Substitutions in a nanobody against a ChrR-like cupin protein

The target is a ChrR-like cupin domain-containing protein from Actinomycetes.

Target sequence: MKNEREFFSPDTMQWRTGPQPGTAERILSRDEADPEALTRLVRWEPGLDTSLSGVIRHEWVEEVYLLEGDLHDLTLDQTFRAGDFAARPPGMEHGPYRTTGGCVMLEIRYRP

Starting nanobody, numbered sequentially rather than by an antibody scheme: EVQLVESGGGLVQAGGSLRLSCVASGITLGSRPLAWYRQPPGNERDWVATINGDTTQYADSVKGRFTVSRDNAKNTLYLQMNSLEPEDTATYYCWDYSREIWGQGTLVTVSS

Folding the sequences together gives this model.
Amino acid sequence: MKNEREFFSPDTMQWRTGPQPGTAERILSRDEADPEALTRLVRWEPGLDTSLSGVIRHEWVEEVYLLEGDLHDLTLDQTFRAGDFAARPPGMEHGPYRTTGGCVMLEIRYRP
Amino acid sequence: EVQLVESGGGLVQAGGSLRLSCVASGITLGSRPLAWYRQPPGNERDWVATINGDTTQYADSVKGRFTVSRDNAKNTLYLQMNSLEPEDTATYYCWDYSREIWGQGTLVTVSS
């Protein structure tokens, strides 16, 4: 279960290098017993392109809300921006993506 | 738990060959997209090669010298490195795009 924490400002947190190359993250909430169950802000550097992976699928539930910037879905051939949202059950194929100007997303991950 | 464990690194003379292994546990590699990255001393991690299904892609600096492959019977990703140069000196990491996890790395030192 994710840790209890009342309101705080993520703006005071340092950006740390994310696991995916070309990304940085601020982990807002995490399950200490399951490191894949987390809520984070993630920032993609301008020009990041994930074509090398092709379409991927995760084994967790993932919800994504775009906060800033642009994200082009190479499978859908469509660009998404702040206010756009994705809900991904485990095994859902998605991506690859690219960003021209970079983007910031809120990502929520949990197990069913 | 899911782990990626690299091995096969060591000291080798320029022009030599080395094969790295990345053994997965807790998951079946199958056809999932996987990559090798390397981190030269004092530098950032650089992409080396990706295998996705039967498709392989390589960084320009290693094309024709390195070959990525997988053996699903052994649940292992390989990197065959031929014609090694001192510039290939780095810690080599395997990366699973789908789980967003790294191995611990294996050091390759190429001496002139």
């Amino acid at each position: 279960m994710k840790n209890e924490r009342e309101f705080f400002s993520p703006d005071t947190m340092q950006w740390r290098t994310g696991p995916q190359p070309g990304t940085a993250e601020r982990i807002l909430s995490r399950d200490e017993a399951d490191p894949e169950a987390l809520t984070r802000l993630v920032r993609w550097e301008p020009g990041l392109d994930t074509s090398l992976s092709g379409v991927i699928r995760h084994e967790w539930v993932e919800e994504v809300y775009l906060l800033e910037g642009d994200l082009h879905d190479l499978t859908l051939d469509q660009t998404f921006r702040a206010g756009d949202f994705a809900a991904r059950p485990p095994g859902m194929e998605h991506g690859p993506y690219r960003t021209t100007g970079g983007c910031v997303m809120l990502e929520i991950r949990y197990r069913p | 738990e899911v782990q990626l464990v690299e091995s096969g690194g060591g000291l080798v003379q320029a022009g030599g060959s080395l094969r790295l292994s990345c053994v997965a546990s807790g998951i079946t590699l199958g056809s999932r997209p996987l990559a090798w990255y390397r981190q030269p001393p004092g530098n950032e991690r650089d992409w080396v090669a990706t295998i996705n299904g039967d498709t392989t892609q390589y960084a320009d600096s290693v094309k024709g010298r390195f070959t990525v492959s997988r053996d699903n019977a052994k649940n292992t990703l390989y990197l065959q490195m031929n014609s090694l140069e001192p510039e290939d000196t780095a810690t080599y990491y395997c990366w699973d795009y789908s789980r967003e996890i790294w191995g611990q790395g294996t050091l390759v030192t190429v001496s002139s």

Every structure and outcome here is a computed prediction, with nothing measured in a lab.

1. How is the Y97Q+S98I+R99K variant predicted to fare against the target, compared with the starting design?

Result: It fares far worse, so the starting design remains the reference, the best design so far and the basis for the next round. All three positions lie in the binder's CDR3 loop. Tyr97 rests against target Ser53, the backbone of Ser98 hydrogen-bonds to target His58, and Arg99 forms salt bridges with target Glu36 and Glu59. The variant cannot be placed reliably on the target, so its contacts are unknown. Keeping a positive charge at position 99 is not enough to rescue this combination.

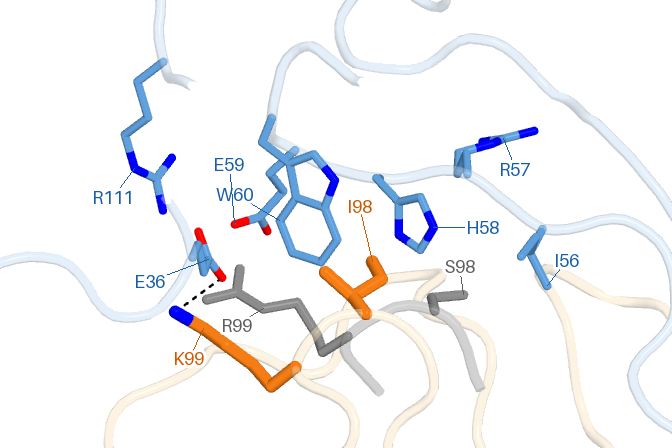
R99K and S98I near target Glu36, His58 and Glu59, with old side chains in gray, new ones in orange and target residues in blue. Each close-up shows one of several predicted models, with close polar atoms joined by dashes; the text follows the consensus of the predictions, so the two can differ.

2. Is T50H+S98G expected to make this nanobody a better binder?

Result: No, a much worse one in the prediction. In the reference, CDR2 residue Thr50 only grazes target Leu52, while binder Ser98 bonds through its backbone to target His58. No dependable arrangement emerges for the variant. Histidine may crowd position 50, or glycine may loosen CDR3, but the two effects cannot be separated.

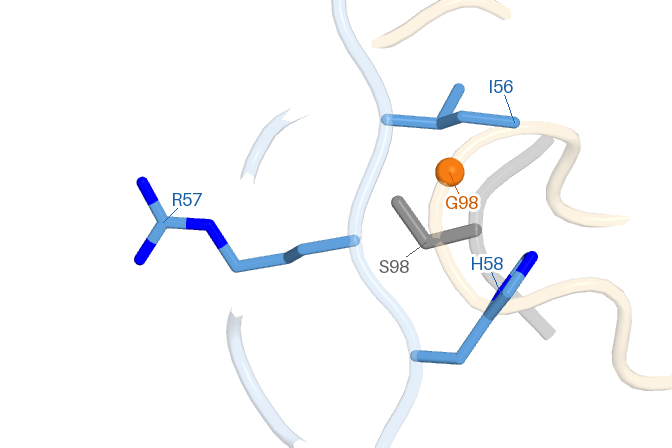
S98G beside target Ile56, Arg57 and His58.

3. How does N52S+Y97F+S98I rate in the prediction: helpful, harmful or neutral?

Result: It hurts badly. Binder Asn52, in CDR2, hydrogen-bonds to the backbone of target Ser53, the residue that binder Tyr97 also touches. Serine shortens the reach at 52, phenylalanine removes the hydroxyl at 97, and isoleucine adds a branched, nonpolar group beside target His58. Any of these could matter, and the variant's placement is too uncertain to say which.

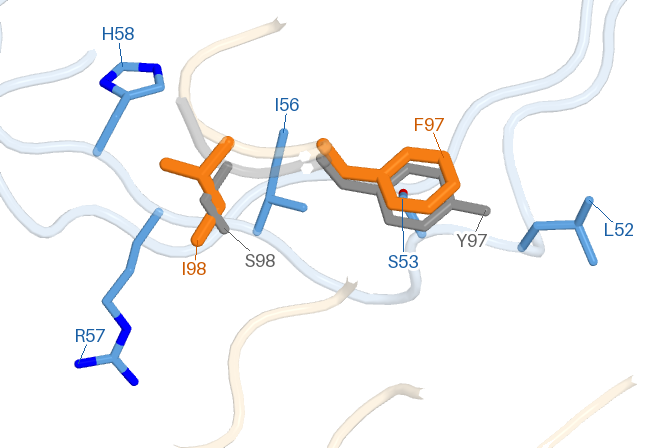
S98I and Y97F with target Leu52, Ser53 and His58.

4. Is Q57K+S98N predicted to strengthen the binder's hold on the target?

Result: Yes, modelled binding strengthens, and this variant becomes the reference. In CDR2, Gln57 lies against target Leu52, whereas the new Lys57 hydrogen-bonds to the backbone of target Ser51. Binder Asn98 keeps the backbone bond to target His58, and also leans on target Arg57 and bonds to its backbone. Nearby, binder Pro33 shifts from target Ser53 to Ile56, and binder Asn52 gains a bond to the backbone of target Val55. The longer polar side chains plausibly reach exposed backbone better, though this round alone cannot divide the credit.

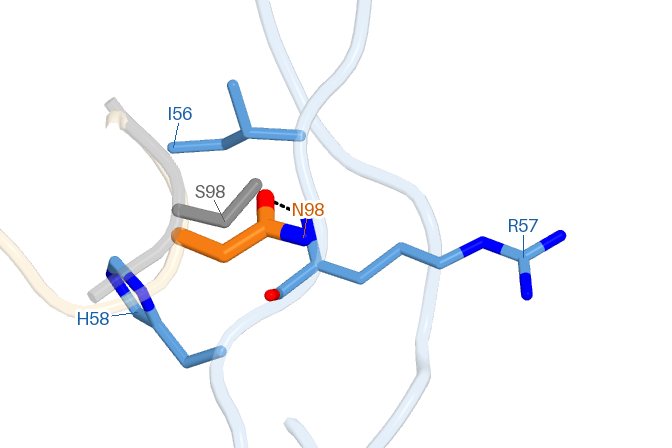
S98N alongside target Ile56, Arg57 and His58.

5. How does I27V+P33A+Y97H fare in the prediction against the reference?

Result: It fares much worse. In the reference's CDR1, Ile27 skims target Glu59 and Pro33 sits against target Ile56, while Tyr97 in CDR3 meets target Ser53. All three side chains shrink, and the variant finds no trustworthy position. Losing proline's rigidity or tyrosine's broad ring could disturb the fit.

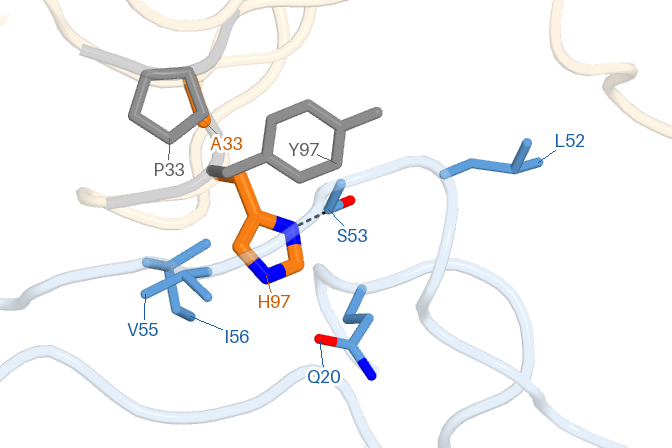
Y97H and P33A near target Leu52, Ser53 and Ile56.

6. Does P33F+W95Q+R99W make a better predicted binder?

Result: No, a far worse one. Binder Pro33 contacts target Ile56, CDR3 residue Trp95 covers target Pro19 and Gln20, and binder Arg99 pairs with target Glu36 and Glu59. The substitutions add bulk at 33, remove an aromatic ring at 95 and erase the charge at 99. With no reliable model of the new complex, the cause stays open.

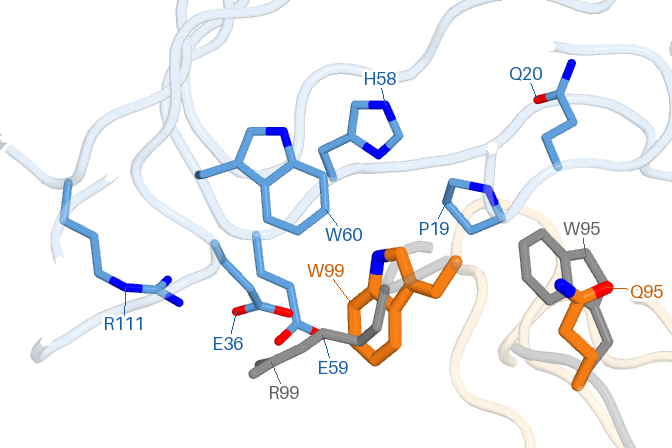
R99W and W95Q laid onto the reference pose, near target Pro19, Gln20, Glu36 and Glu59.

7. Is W95Y predicted to help, hurt or be neutral?

Result: It helps, and is carried forward into the reference. Where binder Trp95 lies against target Pro19 and Gln20, Tyr95 lies against target Pro21, and binder Glu100 gains contact with target Pro19. Aromatic rings pair well with proline, and the smaller ring may let CDR3 settle more closely on this target loop. As the only substitution, W95Y earns the credit.

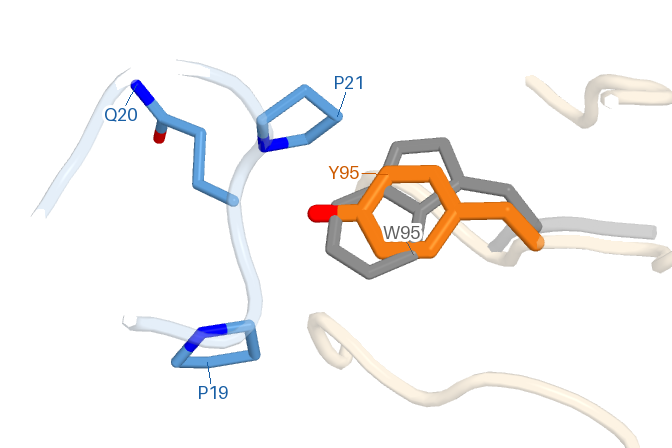
W95Y with target Pro19, Gln20 and Pro21.

8. Does I27R+Y97F strengthen the modelled hold on the target?

Result: No, predicted binding gets much weaker. Binder Ile27 scarcely reaches target Glu59; Arg27 forms a salt bridge with it but also approaches the positively charged target Arg111. Meanwhile binder Arg99 loses its bridge to target Glu36 and its close fit against Glu59, although it also moves clear of Arg111. Binder Phe97 still touches target Ser53. The two binder arginines may compete for one acidic patch, or the missing tyrosine hydroxyl may matter. A new salt bridge does not guarantee a gain.

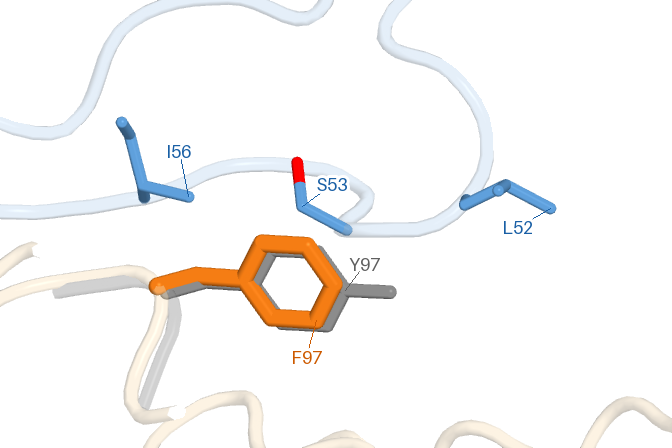
Y97F beside target Leu52, Ser53 and Ile56.

9. How is I27L+Y97R+N98H expected to fare beside the reference?

Result: It fares far worse. The change at binder position 27, on the fringe of target Glu59, is chemically mild. The others put a flexible, charged chain in place of the ring on target Ser53 and replace the asparagine that bonds to the backbone of target Arg57. These seem likelier causes, but the variant's contacts cannot be established.

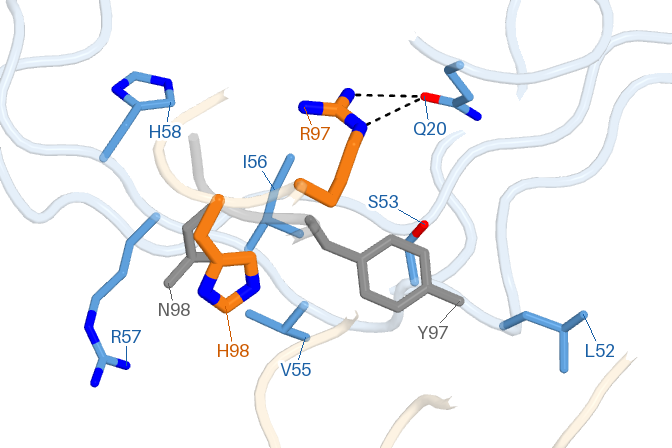
N98H and Y97R near target Ser53, Arg57 and His58.

10. Would Y95M+R99Y make this a better binder, as computed?

Result: No, a much worse one in the prediction. Binder Met95 touches target Gln20, whereas Tyr95 meets target Pro21. Binder Tyr99 rests on target Glu36 and Trp60 but cannot reproduce arginine's salt bridges. New hydrogen bonds join binder Thr50 to the backbone of target Leu52 and binder Glu100 to target Gln20, while Glu100 loses contact with target His58. These gains apparently fail to repay the lost charge pairing, the lost ring contact, or both.

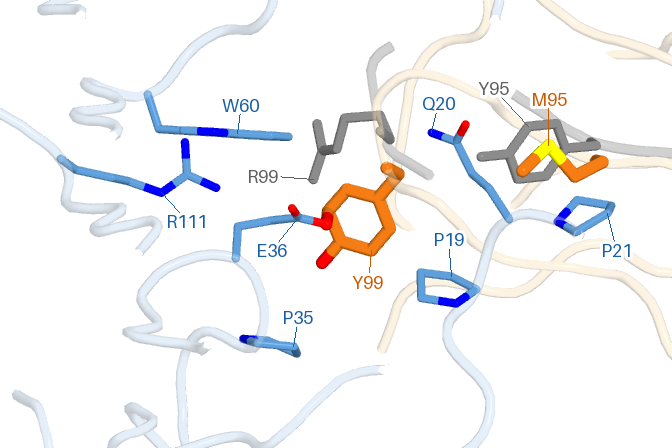
R99Y and Y95M with target Gln20, Pro21, Glu36 and Trp60.

11. What is the predicted verdict on N52D+N98F: helps, hurts or neutral?

Result: It hurts greatly. Both binder asparagines hydrogen-bond to target backbone, Asn52 at Ser53 and Asn98 at Arg57. Neither a charged aspartate nor a phenylalanine side chain can donate a hydrogen bond, which may explain the loss. The variant has no convincing docked arrangement in which to check this.

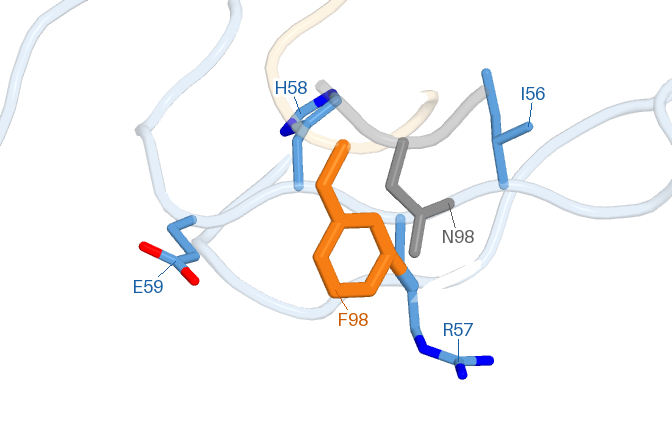
N98F beside target Ile56, Arg57, His58 and Glu59.

12. Is S31D+N52H+T56I expected to tighten the binder's grip?

Result: Yes, predicted binding strengthens, and all three substitutions enter the reference. Binder His52 keeps the hydrogen bond to the backbone of target Ser53 and adds contact with target Val55, while binder Pro33 returns to target Ser53. Position 31 in CDR1 and position 56 in CDR2 make no lasting target contact before or after. Histidine, offering both a ring and hydrogen bonding, is the most visible explanation, but indirect effects of the other two cannot be excluded.

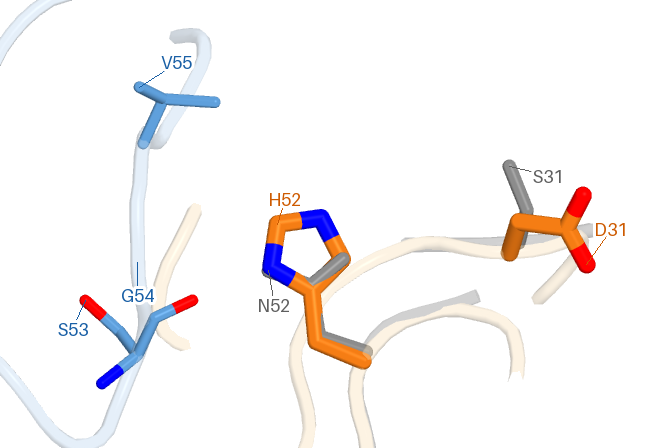
N52H and S31D with target Ser53, Gly54 and Val55.

13. Briefly, how does P33M+K57L compare with the reference in the prediction?

Result: It fares far worse. Binder Pro33 fits against target Ser53, and binder Lys57 bonds to the backbone of target Ser51. Methionine is longer and more flexible than proline, and leucine's side chain cannot make that bond. The variant's position is unresolved, so neither substitution can be singled out.

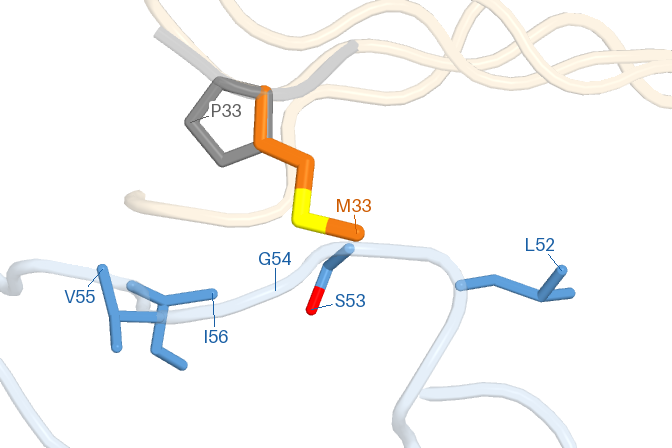
P33M laid onto the reference pose, near target Ser53, Gly54 and Val55.

14. Does R32K+P33G+R99L yield a better binder in the model?

Result: No, a far worse one. Binder Arg32, in CDR1, bridges to target Glu59 and Pro33 meets target Ser53, but neither Lys32 nor Gly33 keeps a steady contact. Binder Leu99 only brushes target Glu36, Glu59 and Trp60, without arginine's salt bridges. Binder Lys57 also loses its bond to target Ser51, and Asn98 shifts its packing from target Arg57 to Ile56. Although binder His52 gains contact with target Gly54, and Tyr95 with target Pro19, leaving the acidic patch unpaired probably contributes to the decline.

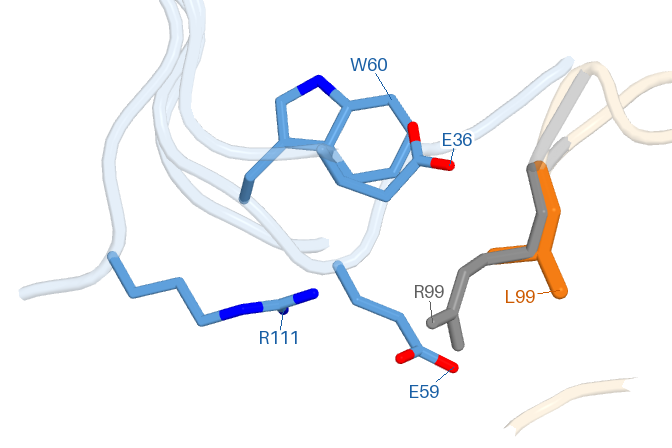
R99L among target Glu36, Glu59, Trp60 and Arg111.

15. Should P33R be expected to help, hurt or do neither?

Result: It hurts severely in the prediction. A long, charged chain replaces the compact CDR1 proline against target Ser53, and the binder no longer docks with any certainty. This single substitution shows that position 33 is sensitive in itself. Since variants carrying smaller residues there also lose, albeit alongside other changes, proline's shape and backbone restraint may both matter.

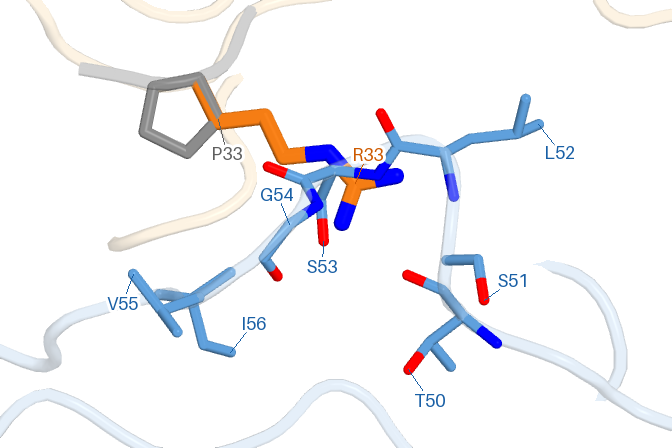
P33R laid onto the reference pose, beside target Leu52, Ser53 and Ile56.

16. Does K57Q strengthen the predicted hold on the target?

Result: No, modelled binding stays roughly where it was, and the reference keeps Lys57. Lysine bonds to the backbone of target Ser51, and glutamine bonds to that of target Leu52 instead, so a positive charge seems unnecessary. Because this reverses half of round 4 at no clear cost, S98N probably supplies most of that gain, though the surrounding design now differs.

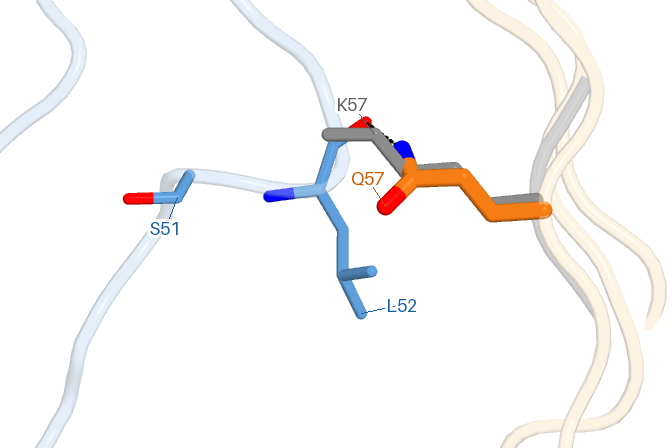
K57Q with target Ser51 and Leu52.

17. How does the T50W variant fare in the model, relative to the reference?

Result: It fares much worse. Binder Thr50 makes only glancing contact with target Leu52 and Ser53, and with tryptophan there is no credible placement. A light contact need not mean spare room. Crowding is a reasonable inference, and it also fits the histidine variant of round 2.

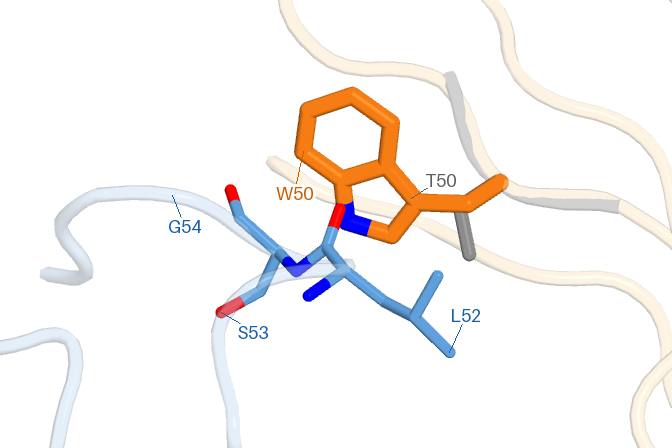
T50W laid onto the reference pose, near target Leu52, Ser53 and Gly54.

18. Is the binder predicted to be better with T50I+Y97M+R99H?

Result: No, it is predicted to be far worse. Isoleucine enlarges binder position 50 beside target Leu52 and Ser53, and methionine removes the ring that rests on Ser53. Histidine, shorter and mostly neutral, is an unlikely substitute for arginine at target Glu36 and Glu59. The new complex is too uncertain to rank these costs.

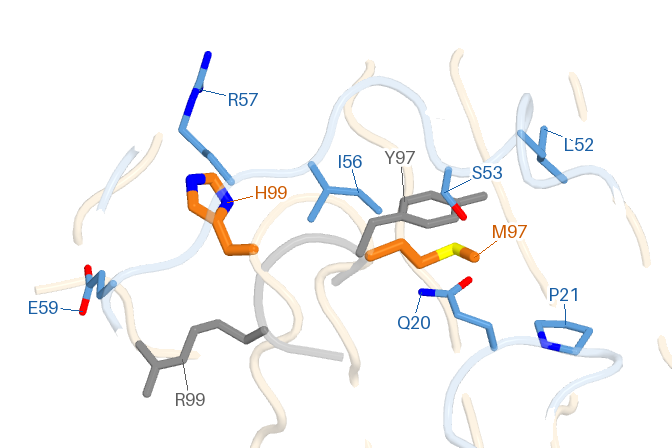
R99H and Y97M near target Ser53, Ile56 and Glu59.

19. How does P33L+Y97H rate as computed: helps, hurts or neutral?

Result: It hurts heavily, and the reference stands. Binder Pro33 and Tyr97 both press against target Ser53, and replacing them leaves no well-defined binding arrangement. As in round 5, losing the shape they present together is a plausible cause.

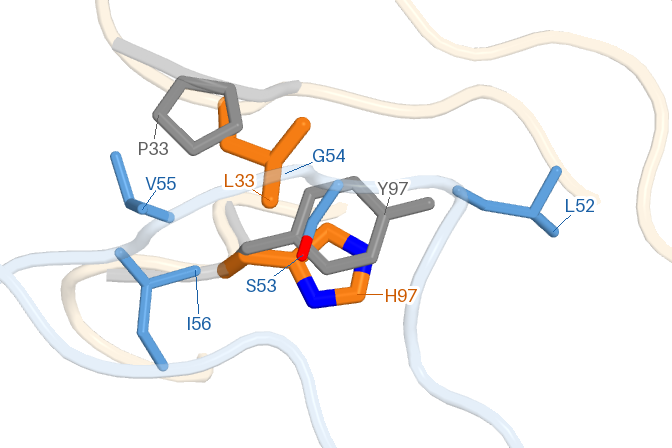
Y97H and P33L laid onto the reference pose, with target Leu52, Ser53 and Ile56.

The best design overall comes from round 12 and carries S31D+N52H+T56I+Q57K+W95Y+S98N. It is predicted to bind far better than the starting nanobody, with a confidently modelled interface.

Final sequence: EVQLVESGGGLVQAGGSLRLSCVASGITLGDRPLAWYRQPPGNERDWVATIHGDTIKYADSVKGRFTVSRDNAKNTLYLQMNSLEPEDTATYYCYDYNREIWGQGTLVTVSS

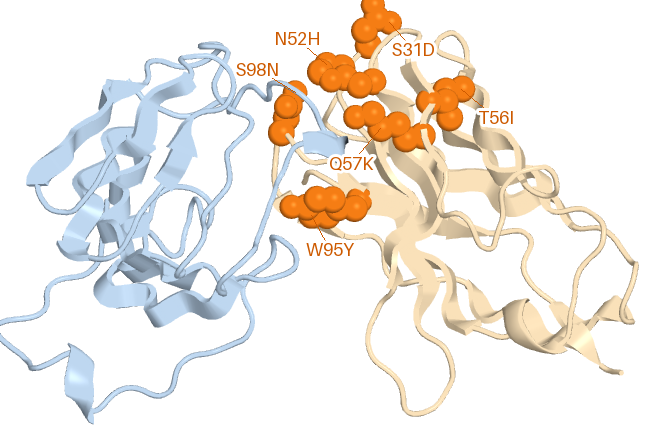
The whole final complex, with the target in pale blue, the binder in pale orange and side chains that differ from the start as orange spheres.

The predictions favor a binder that matches three features of this target. The target's charged residues call for opposite charges: binder Arg99 at Glu36 and Glu59, binder Arg32 at Glu59, and binder Glu100 at Arg40 and Arg109. The target loop from Pro19 to Pro21 suits aromatic rings, supplied by binder Tyr37, Trp102 and Tyr95, with tyrosine preferred over tryptophan at 95. The target stretch from Ser51 to His58 suits polar side chains that reach its backbone, namely binder His52, Asn98 and either lysine or glutamine at 57, supported by close contacts from binder Pro33, Trp47 and Tyr97.

The clearest things to avoid are tryptophan at binder position 50 and arginine at 33, each costly alone. Every variant that replaces binder Pro33, Tyr97 or Arg99, or puts a large nonpolar residue at 98, is also predicted to be far worse. Most of that evidence comes from combined substitutions, but it favors keeping those three residues and leaving asparagine at 98.